# Side-chain replacements in a minibinder against threonylcarbamoyl-AMP synthase

The starting design was a 77-residue minibinder that lay edge to edge with a strand of bacterial threonylcarbamoyl-AMP synthase and rested its sheet against a neighboring helix. Nothing was assayed; all structures and effects on binding were model predictions.

Target sequence: MILGGGILAYPTESVFGLGCDPLNPQAVFRLLRLKQRPVSKGLILIASDFNQLQPFIDQLPSQQLEPVIQSWPGPHTWVLPAAPTLPFWLRGDHSGIAVRVTNHPLAAALCRASGRPLVSTSANRSNHPPARNALQVRLCCGGEIDMILHGATQGLAQPTSIRDALTGIILRS

Starting binder sequence: MREFKVFLFQLNGGQVLALVDEDGLARFLRLIRGGKDERIKVLKNPKNANEASVQKIAEELAEKYKLTNVRPVPIDD

In silico complex, binder last:
Amino acid sequence: MILGGGILAYPTESVFGLGCDPLNPQAVFRLLRLKQRPVSKGLILIASDFNQLQPFIDQLPSQQLEPVIQSWPGPHTWVLPAAPTLPFWLRGDHSGIAVRVTNHPLAAALCRASGRPLVSTSANRSNHPPARNALQVRLCCGGEIDMILHGATQGLAQPTSIRDALTGIILRS
Amino acid sequence: MREFKVFLFQLNGGQVLALVDEDGLARFLRLIRGGKDERIKVLKNPKNANEASVQKIAEELAEKYKLTNVRPVPIDD
Repeated sequence: MILGGGILAYPTESVFGLGCDPLNPQAVFRLLRLKQRPVSKGLILIASDFNQLQPFIDQLPSQQLEPVIQSWPGPHTWVLPAAPTLPFWLRGDHSGIAVRVTNHPLAAALCRASGRPLVSTSANRSNHPPARNALQVRLCCGGEIDMILHGATQGLAQPTSIRDALTGIILRS
Repeated sequence: MREFKVFLFQLNGGQVLALVDEDGLARFLRLIRGGKDERIKVLKNPKNANEASVQKIAEELAEKYKLTNVRPVPIDD
């Protein structure tokens, strides 16, 4: 695992993200503490391809899955049914899990090199704008993270959309 | 906390991801192909590592595994 138990900052479609190994609870809880985020809210996973996400999600009908797959790779986050075995620190209090197959080349390469999805959340502290470059990451969070990867975001003005795969309802605007 | 320059190359059948730390060491150099991950740690101290010097290393790695067409992937604007 490229990260071990570390927290990594890296560029994504719109802003820099903070990521860690989703299966390392010590790393996940460090990230939640940094973000002041309650575990009940759940987390987003990014992946290099849909196959990486399969262990984290439950089955859904092909009619509901097809638009999800067709949107990826892309800046589209979907809430899919969570696998029954999904750790509580990823799912929170929800029946679903937010996932994305990213089209950012560095983020995708990190997931491929790690062999599994990464936790992804914006690189900011509570109520502050997310970092859009490595300097802003260093200033916001440098004392509490382990690695900063330099690179450009893809310039998307807003965070990725979030839709529920079962209902089609847009959850984030 | 460490900061890394990142170099990414696309190959026919794989990718090379290189993380070069502030000391100029390639802390992580990895050939990624077909969902398989092959971790290669290159213990080299190439001061002032840049895309061209890292591309040469990627080309040597590609040749070893019979992969072709090493192309840089833009990470910066």

In the binder's first strand, R2 and F4 formed backbone hydrogen bonds along target D146, I148 and H150. Binder V6, L8 and L17 covered a nonpolar patch on the helix, comprising target P105, L106 and A109, while binder Q15 hydrogen-bonded to target R112. V73 and I75, in the binder's tail, met the same patch. Each variant was compared with the reference, the best design up to that point.

## D76H

Binder D76, in the tail, only grazed target G151 and A152. In silico, its replacement by histidine raised affinity, and the variant became the reference. H76 kept those light contacts and also brushed target H150. Such marginal contacts did not clearly explain the gain.

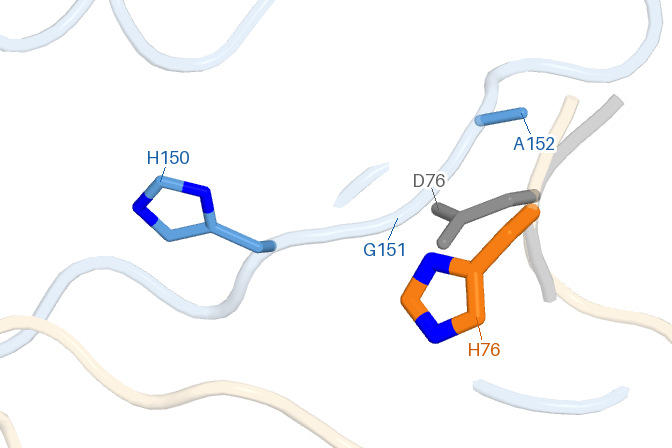
D76H beside target H150, G151 and A152, with the old side chain gray, the new one orange and target residues blue. Only one of the repeated predictions is pictured each time, with dashes for its possible hydrogen bonds; the text counts only contacts that most of the models share.

## L17F/D77E

Binder L17, in the second strand, rested on target A109, and the terminal D77 skimmed target A152. With L17F/D77E in place, predicted binding fell sharply. F17 reached target L110 as well as A109, but binder L31 lost contact with A109; E77 remained peripheral. The ring may have been too bulky for the space against the helix, although neither replacement was tried alone.

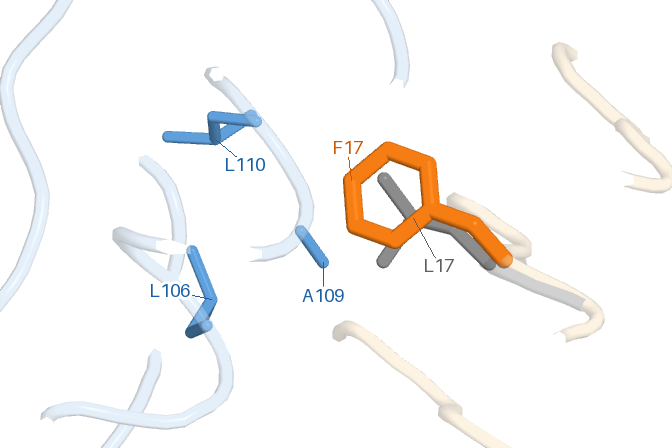
L17F beside target L106, A109 and L110.

## E3Y

Binder E3, in the first strand, formed a salt bridge with target R138, hydrogen-bonded to H150 and lay against I148. When E3Y was made, binding was predicted to be far poorer. The variant could not be placed reliably on the target. This reference may have depended on the charge pair, which a neutral tyrosine could not supply.

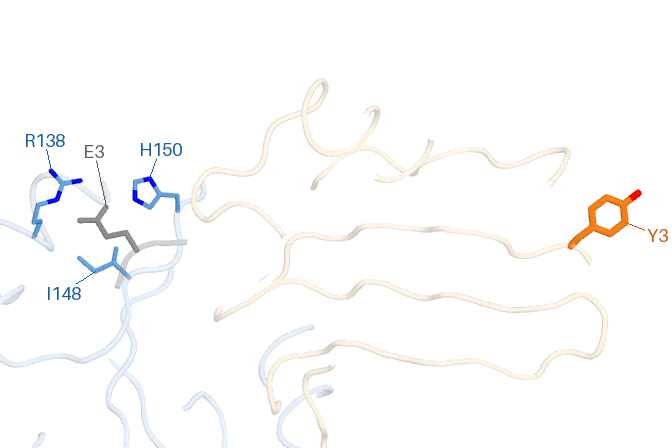
E3Y laid onto the earlier design's pose, with target R138, I148 and H150.

## L8K

Binder L8, also in the first strand, covered target P105 and A109. In the model, lysine here seemed highly unfavorable to binding. No dependable bound arrangement emerged. A likely reason was the cost of drawing a charged amine out of water onto a nonpolar surface.

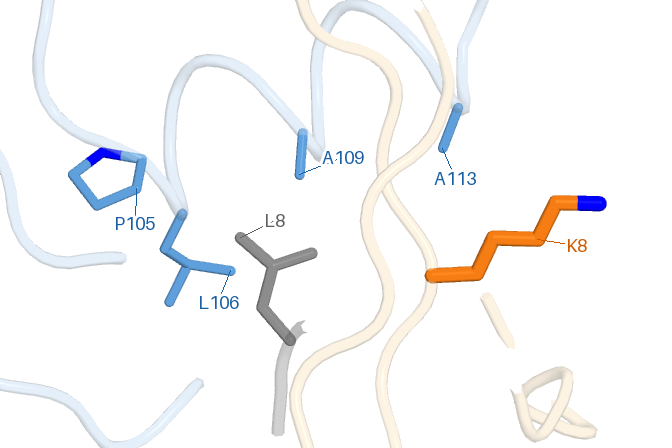
L8K laid onto the earlier design's pose, with target P105, L106, A109 and A113.

## L17Y/D77M

This pair replaced binder L17, which sat on target A109, and binder D77, at the fringe of target A152. The computation indicated much lower affinity. The binding mode was uncertain, leaving no new contacts to interpret. Crowding by tyrosine was plausible, but this variant did not separate the two replacements.

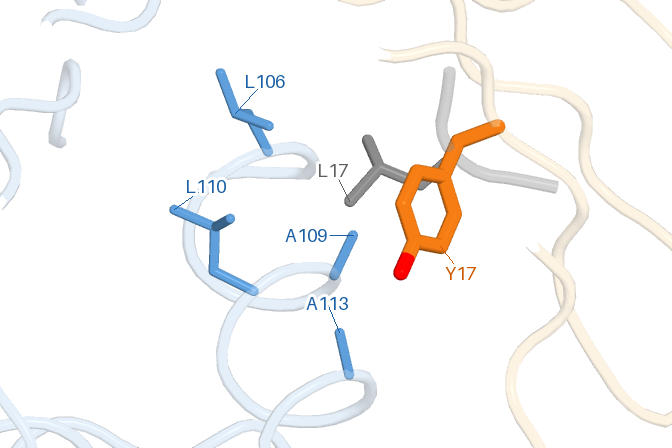
L17Y laid onto the earlier design's pose, with target L106, A109, L110 and A113.

## L17E

Glutamate replaced binder L17 opposite target A109. With L17E in place, modelled binding dropped steeply. E17 still touched A109 and formed a salt bridge with target R112, while binder M1 and E3 added packing against target R138 and H150, respectively. However, binder L8 lost target A109, and binder L31 lost both A109 and A113. The new charge pair apparently could not compensate for disturbed nonpolar packing.

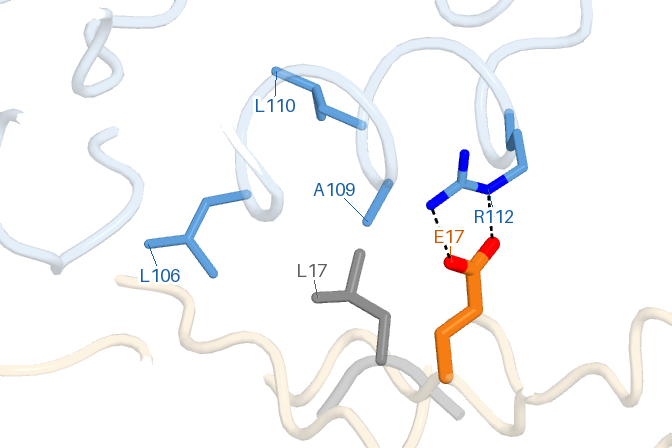
L17E beside target L106, A109, L110 and R112.

## L17Y

Tyrosine replaced binder L17 over target A109, this time with binder D77 unchanged. Binding was expected to be much poorer, and the model settled on no reliable complex. L17Y was thus sufficient for a large predicted loss without D77M. Together, the variants at this position suggested a site suited to a medium-sized aliphatic side chain.

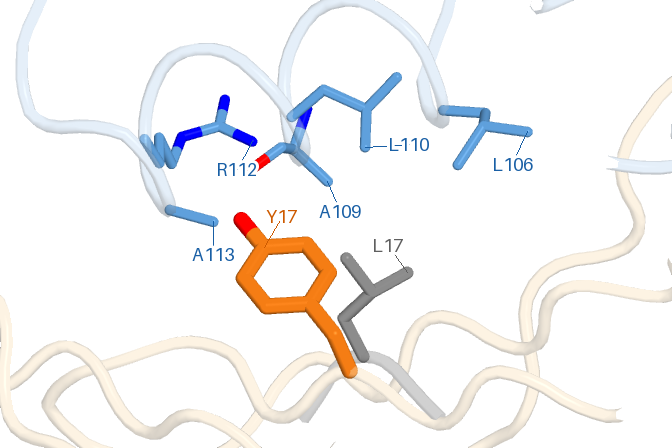
L17Y laid onto the earlier design's pose, with target L106, A109, L110, R112 and A113.

## M1H/E3H

Binder M1 nestled among target G142, I145, D146 and I148, while binder E3 engaged target R138, I148 and H150. Histidines at both positions appeared strongly unfavorable to predicted binding. The binder's placement was unresolved. Loss of methionine's nonpolar packing, loss of the salt bridge, or both could have been responsible.

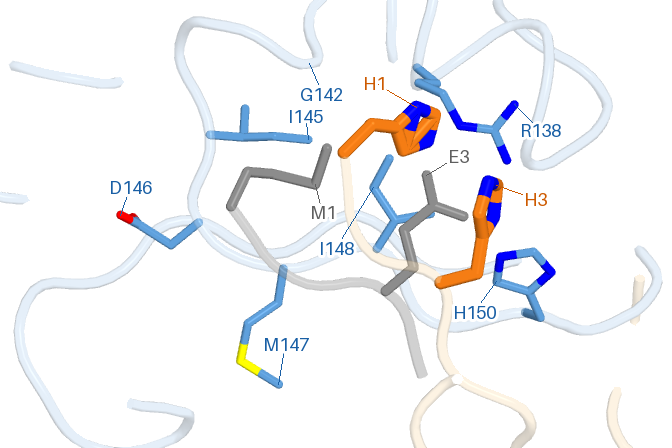
M1H/E3H laid onto the earlier design's pose, with target R138, G142, I145, D146, M147, I148 and H150.

## R30F

Binder R30, in the third strand, had no persistent contact with the target. In silico, R30F raised affinity, and it joined D76H in the reference. F30 lay against target I2 and A113. Binder I32 gained contact with A113 and binder L19 with target L149, while binder L31 left target A109 and A113. The ring probably extended the hydrophobic interface over a surface that arginine had left unused.

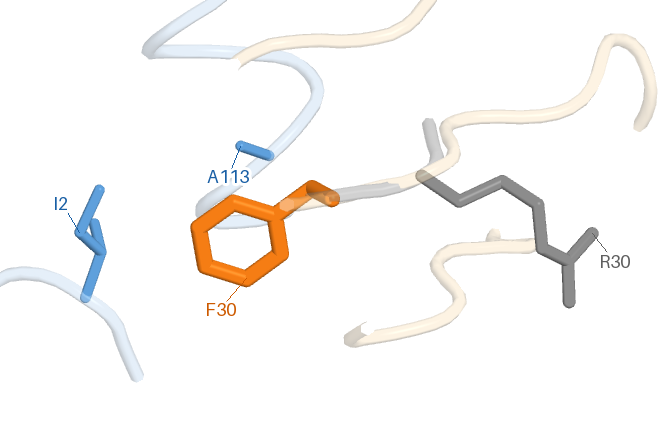
R30F beside target I2 and A113.

## V6P/D37S

Binder V6 contacted target L106 and L149, whereas D37, in the binder's fourth strand, made no lasting contact. With V6P/D37S in place, predicted binding rose, and both were carried forward. P6 met target L106 and H150. S37 rested on target A113 and hydrogen-bonded to its backbone, while binder R39 lost target A113 and G115. Either proline's compact ring or serine's hydrogen bond could have helped; their contributions were not separated.

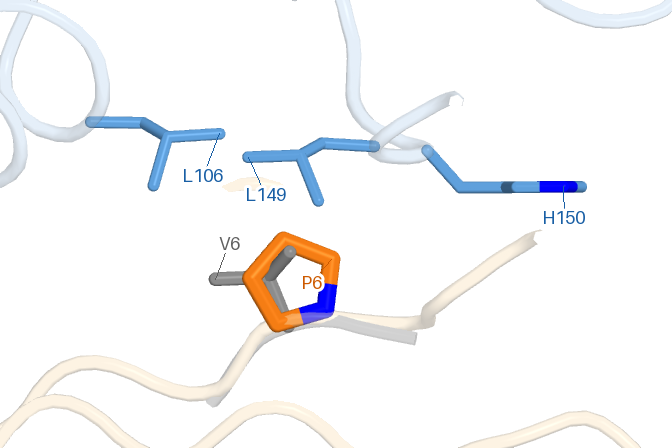
V6P beside target L106, L149 and H150.

## I32D

Binder I32, in the third strand, leaned on target R112 and A113. When it became aspartate, binding was predicted to be poorer. D32 held no stable contact, even with the positively charged R112. Binder L31 engaged target A109, R112 and A113 instead, but binder F30 lost target I2 and binder L19 lost target L149. Isoleucine therefore seemed to support the surrounding packing as well as its own.

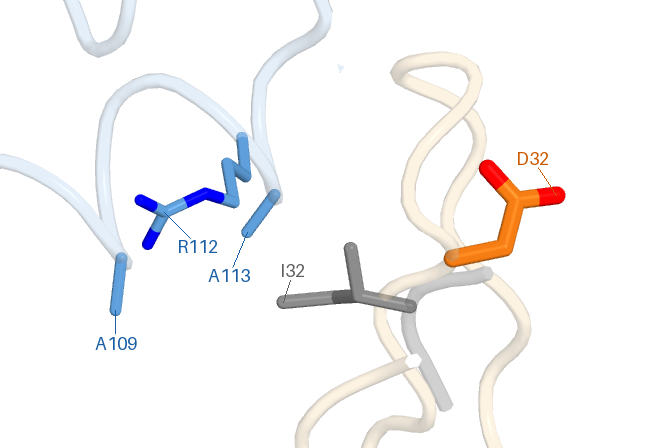
I32D beside target A109, R112 and A113.

## F4W

Binder F4 lay across target M147 and L149, its backbone paired with I148 and H150. Tryptophan seemed inconsequential for modelled binding, and the reference was retained. W4 preserved all these contacts, suggesting that there was room for a larger ring but little to gain from it.

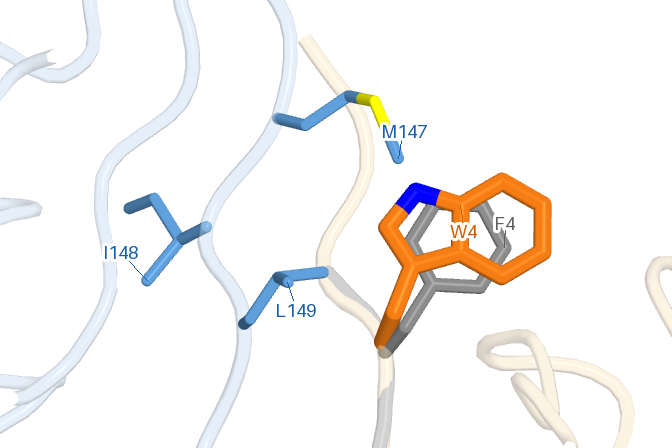
F4W beside target M147, I148 and L149.

## V73G

Binder V73, in the tail, sat against target P105. By computation, V73G lowered affinity. G73 made no sustained contact, and binder P74 took over at P105. Binder I75 lost its backbone hydrogen bond to target A152, and binder H76 its packing against target H150. Valine probably anchored a tail that glycine left too flexible.

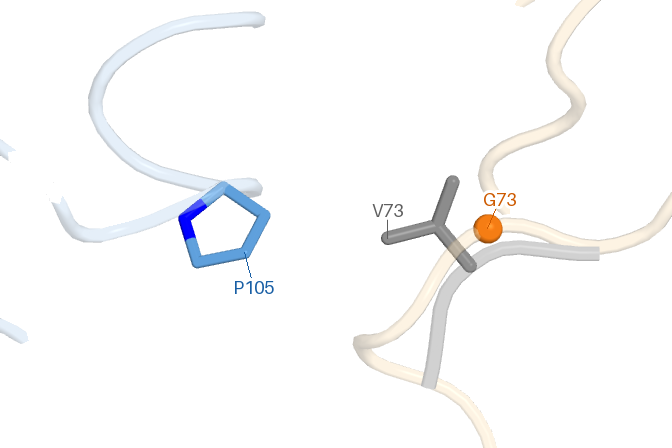
V73G beside target P105.

## R2K/L19I

Binder R2 paired through its backbone with target D146 and I148, and L19, in the binder's second strand, touched target I2 and L149. With R2K/L19I in place, predicted binding stayed level, and neither was kept. K2 retained the hydrogen bonds, consistent with their being main-chain interactions. I19 only grazed L149, a reduction in packing that carried no evident cost in this pair.

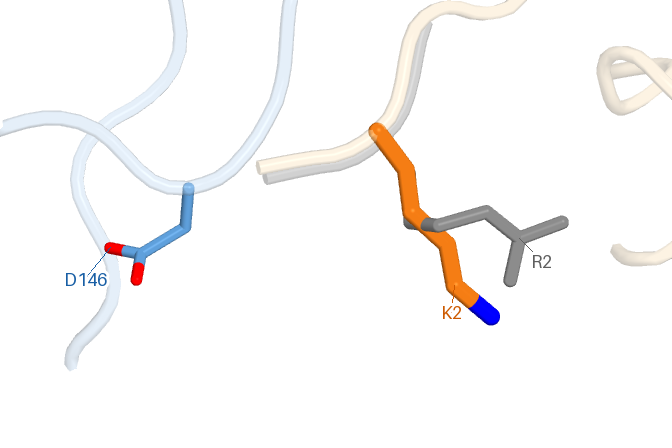
R2K beside target D146.

## F4Y

This replacement added a hydroxyl to binder F4, whose ring covered target M147 and L149. Binding was expected to be comparable, and F4 stayed in the reference. Y4 kept the same packing and backbone hydrogen bonds. As with tryptophan, an aromatic face seemed sufficient.

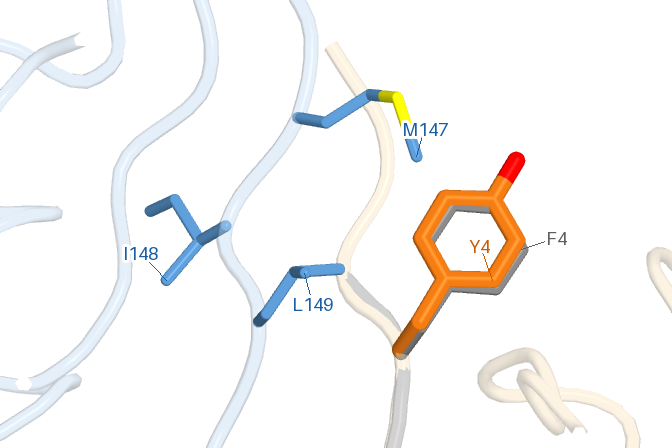
F4Y beside target M147, I148 and L149.

## M1V

Binder M1 contacted target G142, I145, D146 and I148. Valine appeared to make little difference to computed binding and was not adopted. V1 kept these partners and added target M147, so a shorter nonpolar side chain apparently served equally well.

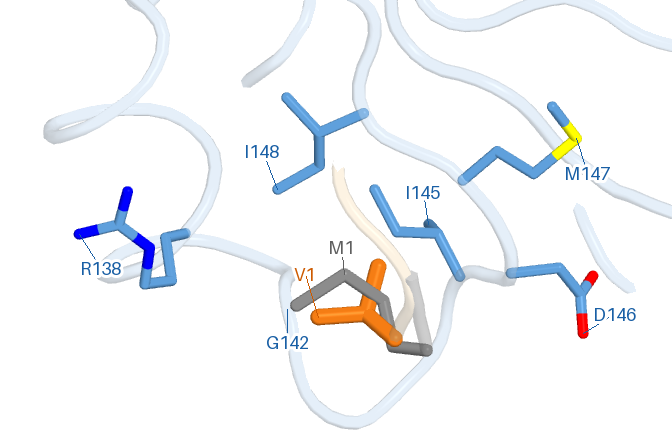
M1V beside target R138, G142, I145, D146, M147 and I148.

## R2P/P6D

Binder R2 supplied backbone hydrogen bonds with target D146 and I148, and binder P6 rested on target L106 and H150. In silico, R2P/P6D greatly lowered affinity. No trustworthy pose was obtained. Proline at position 2 lacked the amide hydrogen used in strand pairing, and aspartate at position 6 would have brought charge against a leucine. Either could have caused the loss.

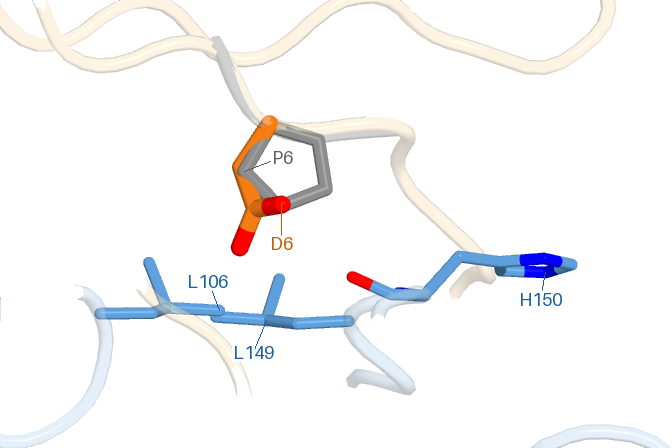
P6D laid onto the earlier design's pose, with target L106, L149 and H150.

## E3Y in the later reference

Binder E3 still engaged target R138, I148 and H150, but the reference had acquired R30F and V6P/D37S since tyrosine was first tried. When E3Y was made here, binding was predicted to be comparable, and E3 was retained. Y3 hydrogen-bonded to target R138 and lay against A134, R138, I148 and H150; binder M1 also reached R138. The contrast with the earlier large loss suggested that added contacts elsewhere had made the salt bridge dispensable.

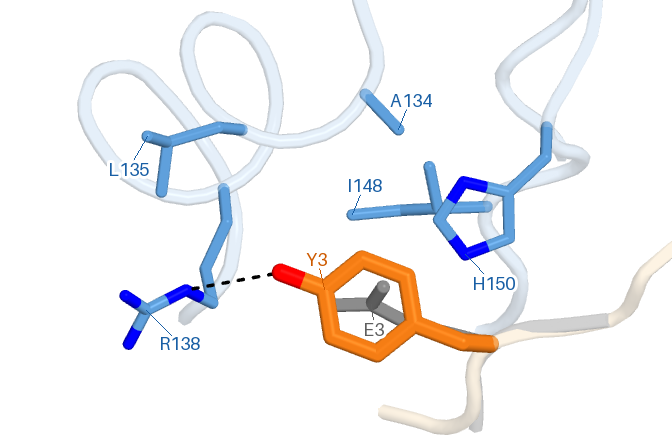
E3Y beside target A134, L135, R138, I148 and H150.

## V6P/R30F/D37S/D76H

The best design overall carried these four replacements. It was predicted to bind far better than the start, and its interface was modelled with confidence.

Final binder sequence: MREFKPFLFQLNGGQVLALVDEDGLARFLFLIRGGKSERIKVLKNPKNANEASVQKIAEELAEKYKLTNVRPVPIHD

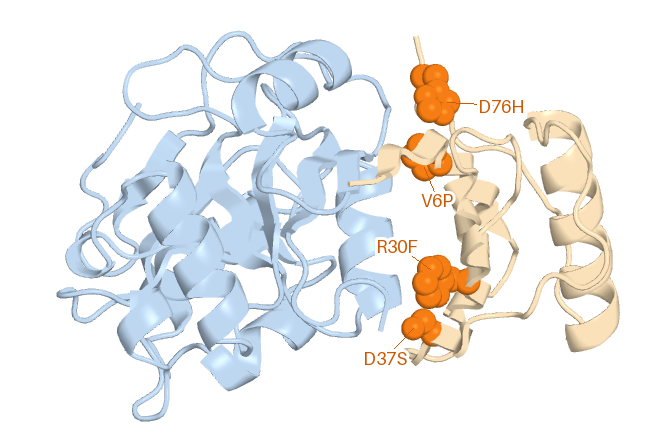
The final complex, with the target pale blue, the binder pale orange and side chains that differ from the start as orange spheres.

The predictions favored a binder that paired its backbone with target D146, I148 and H150 through positions 2 and 4. Side chains along this edge had some latitude: methionine or valine at binder position 1, arginine or lysine at 2, and phenylalanine, tyrosine or tryptophan at 4. Glutamate at 3, facing target R138, was the safer choice, since tyrosine was tolerated only in the later reference.

Against the target helix, the predictions favored nonpolar binder residues: leucine at 8 and 17, phenylalanine at 30, isoleucine at 32 and valine at 73. Proline at 6 and serine at 37 were favored as a pair, and histidine was preferred to aspartate at 76. The models argued against charge at 8, 17 or 32, aromatic bulk at 17 and glycine at 73, as well as the combinations M1H/E3H and R2P/P6D.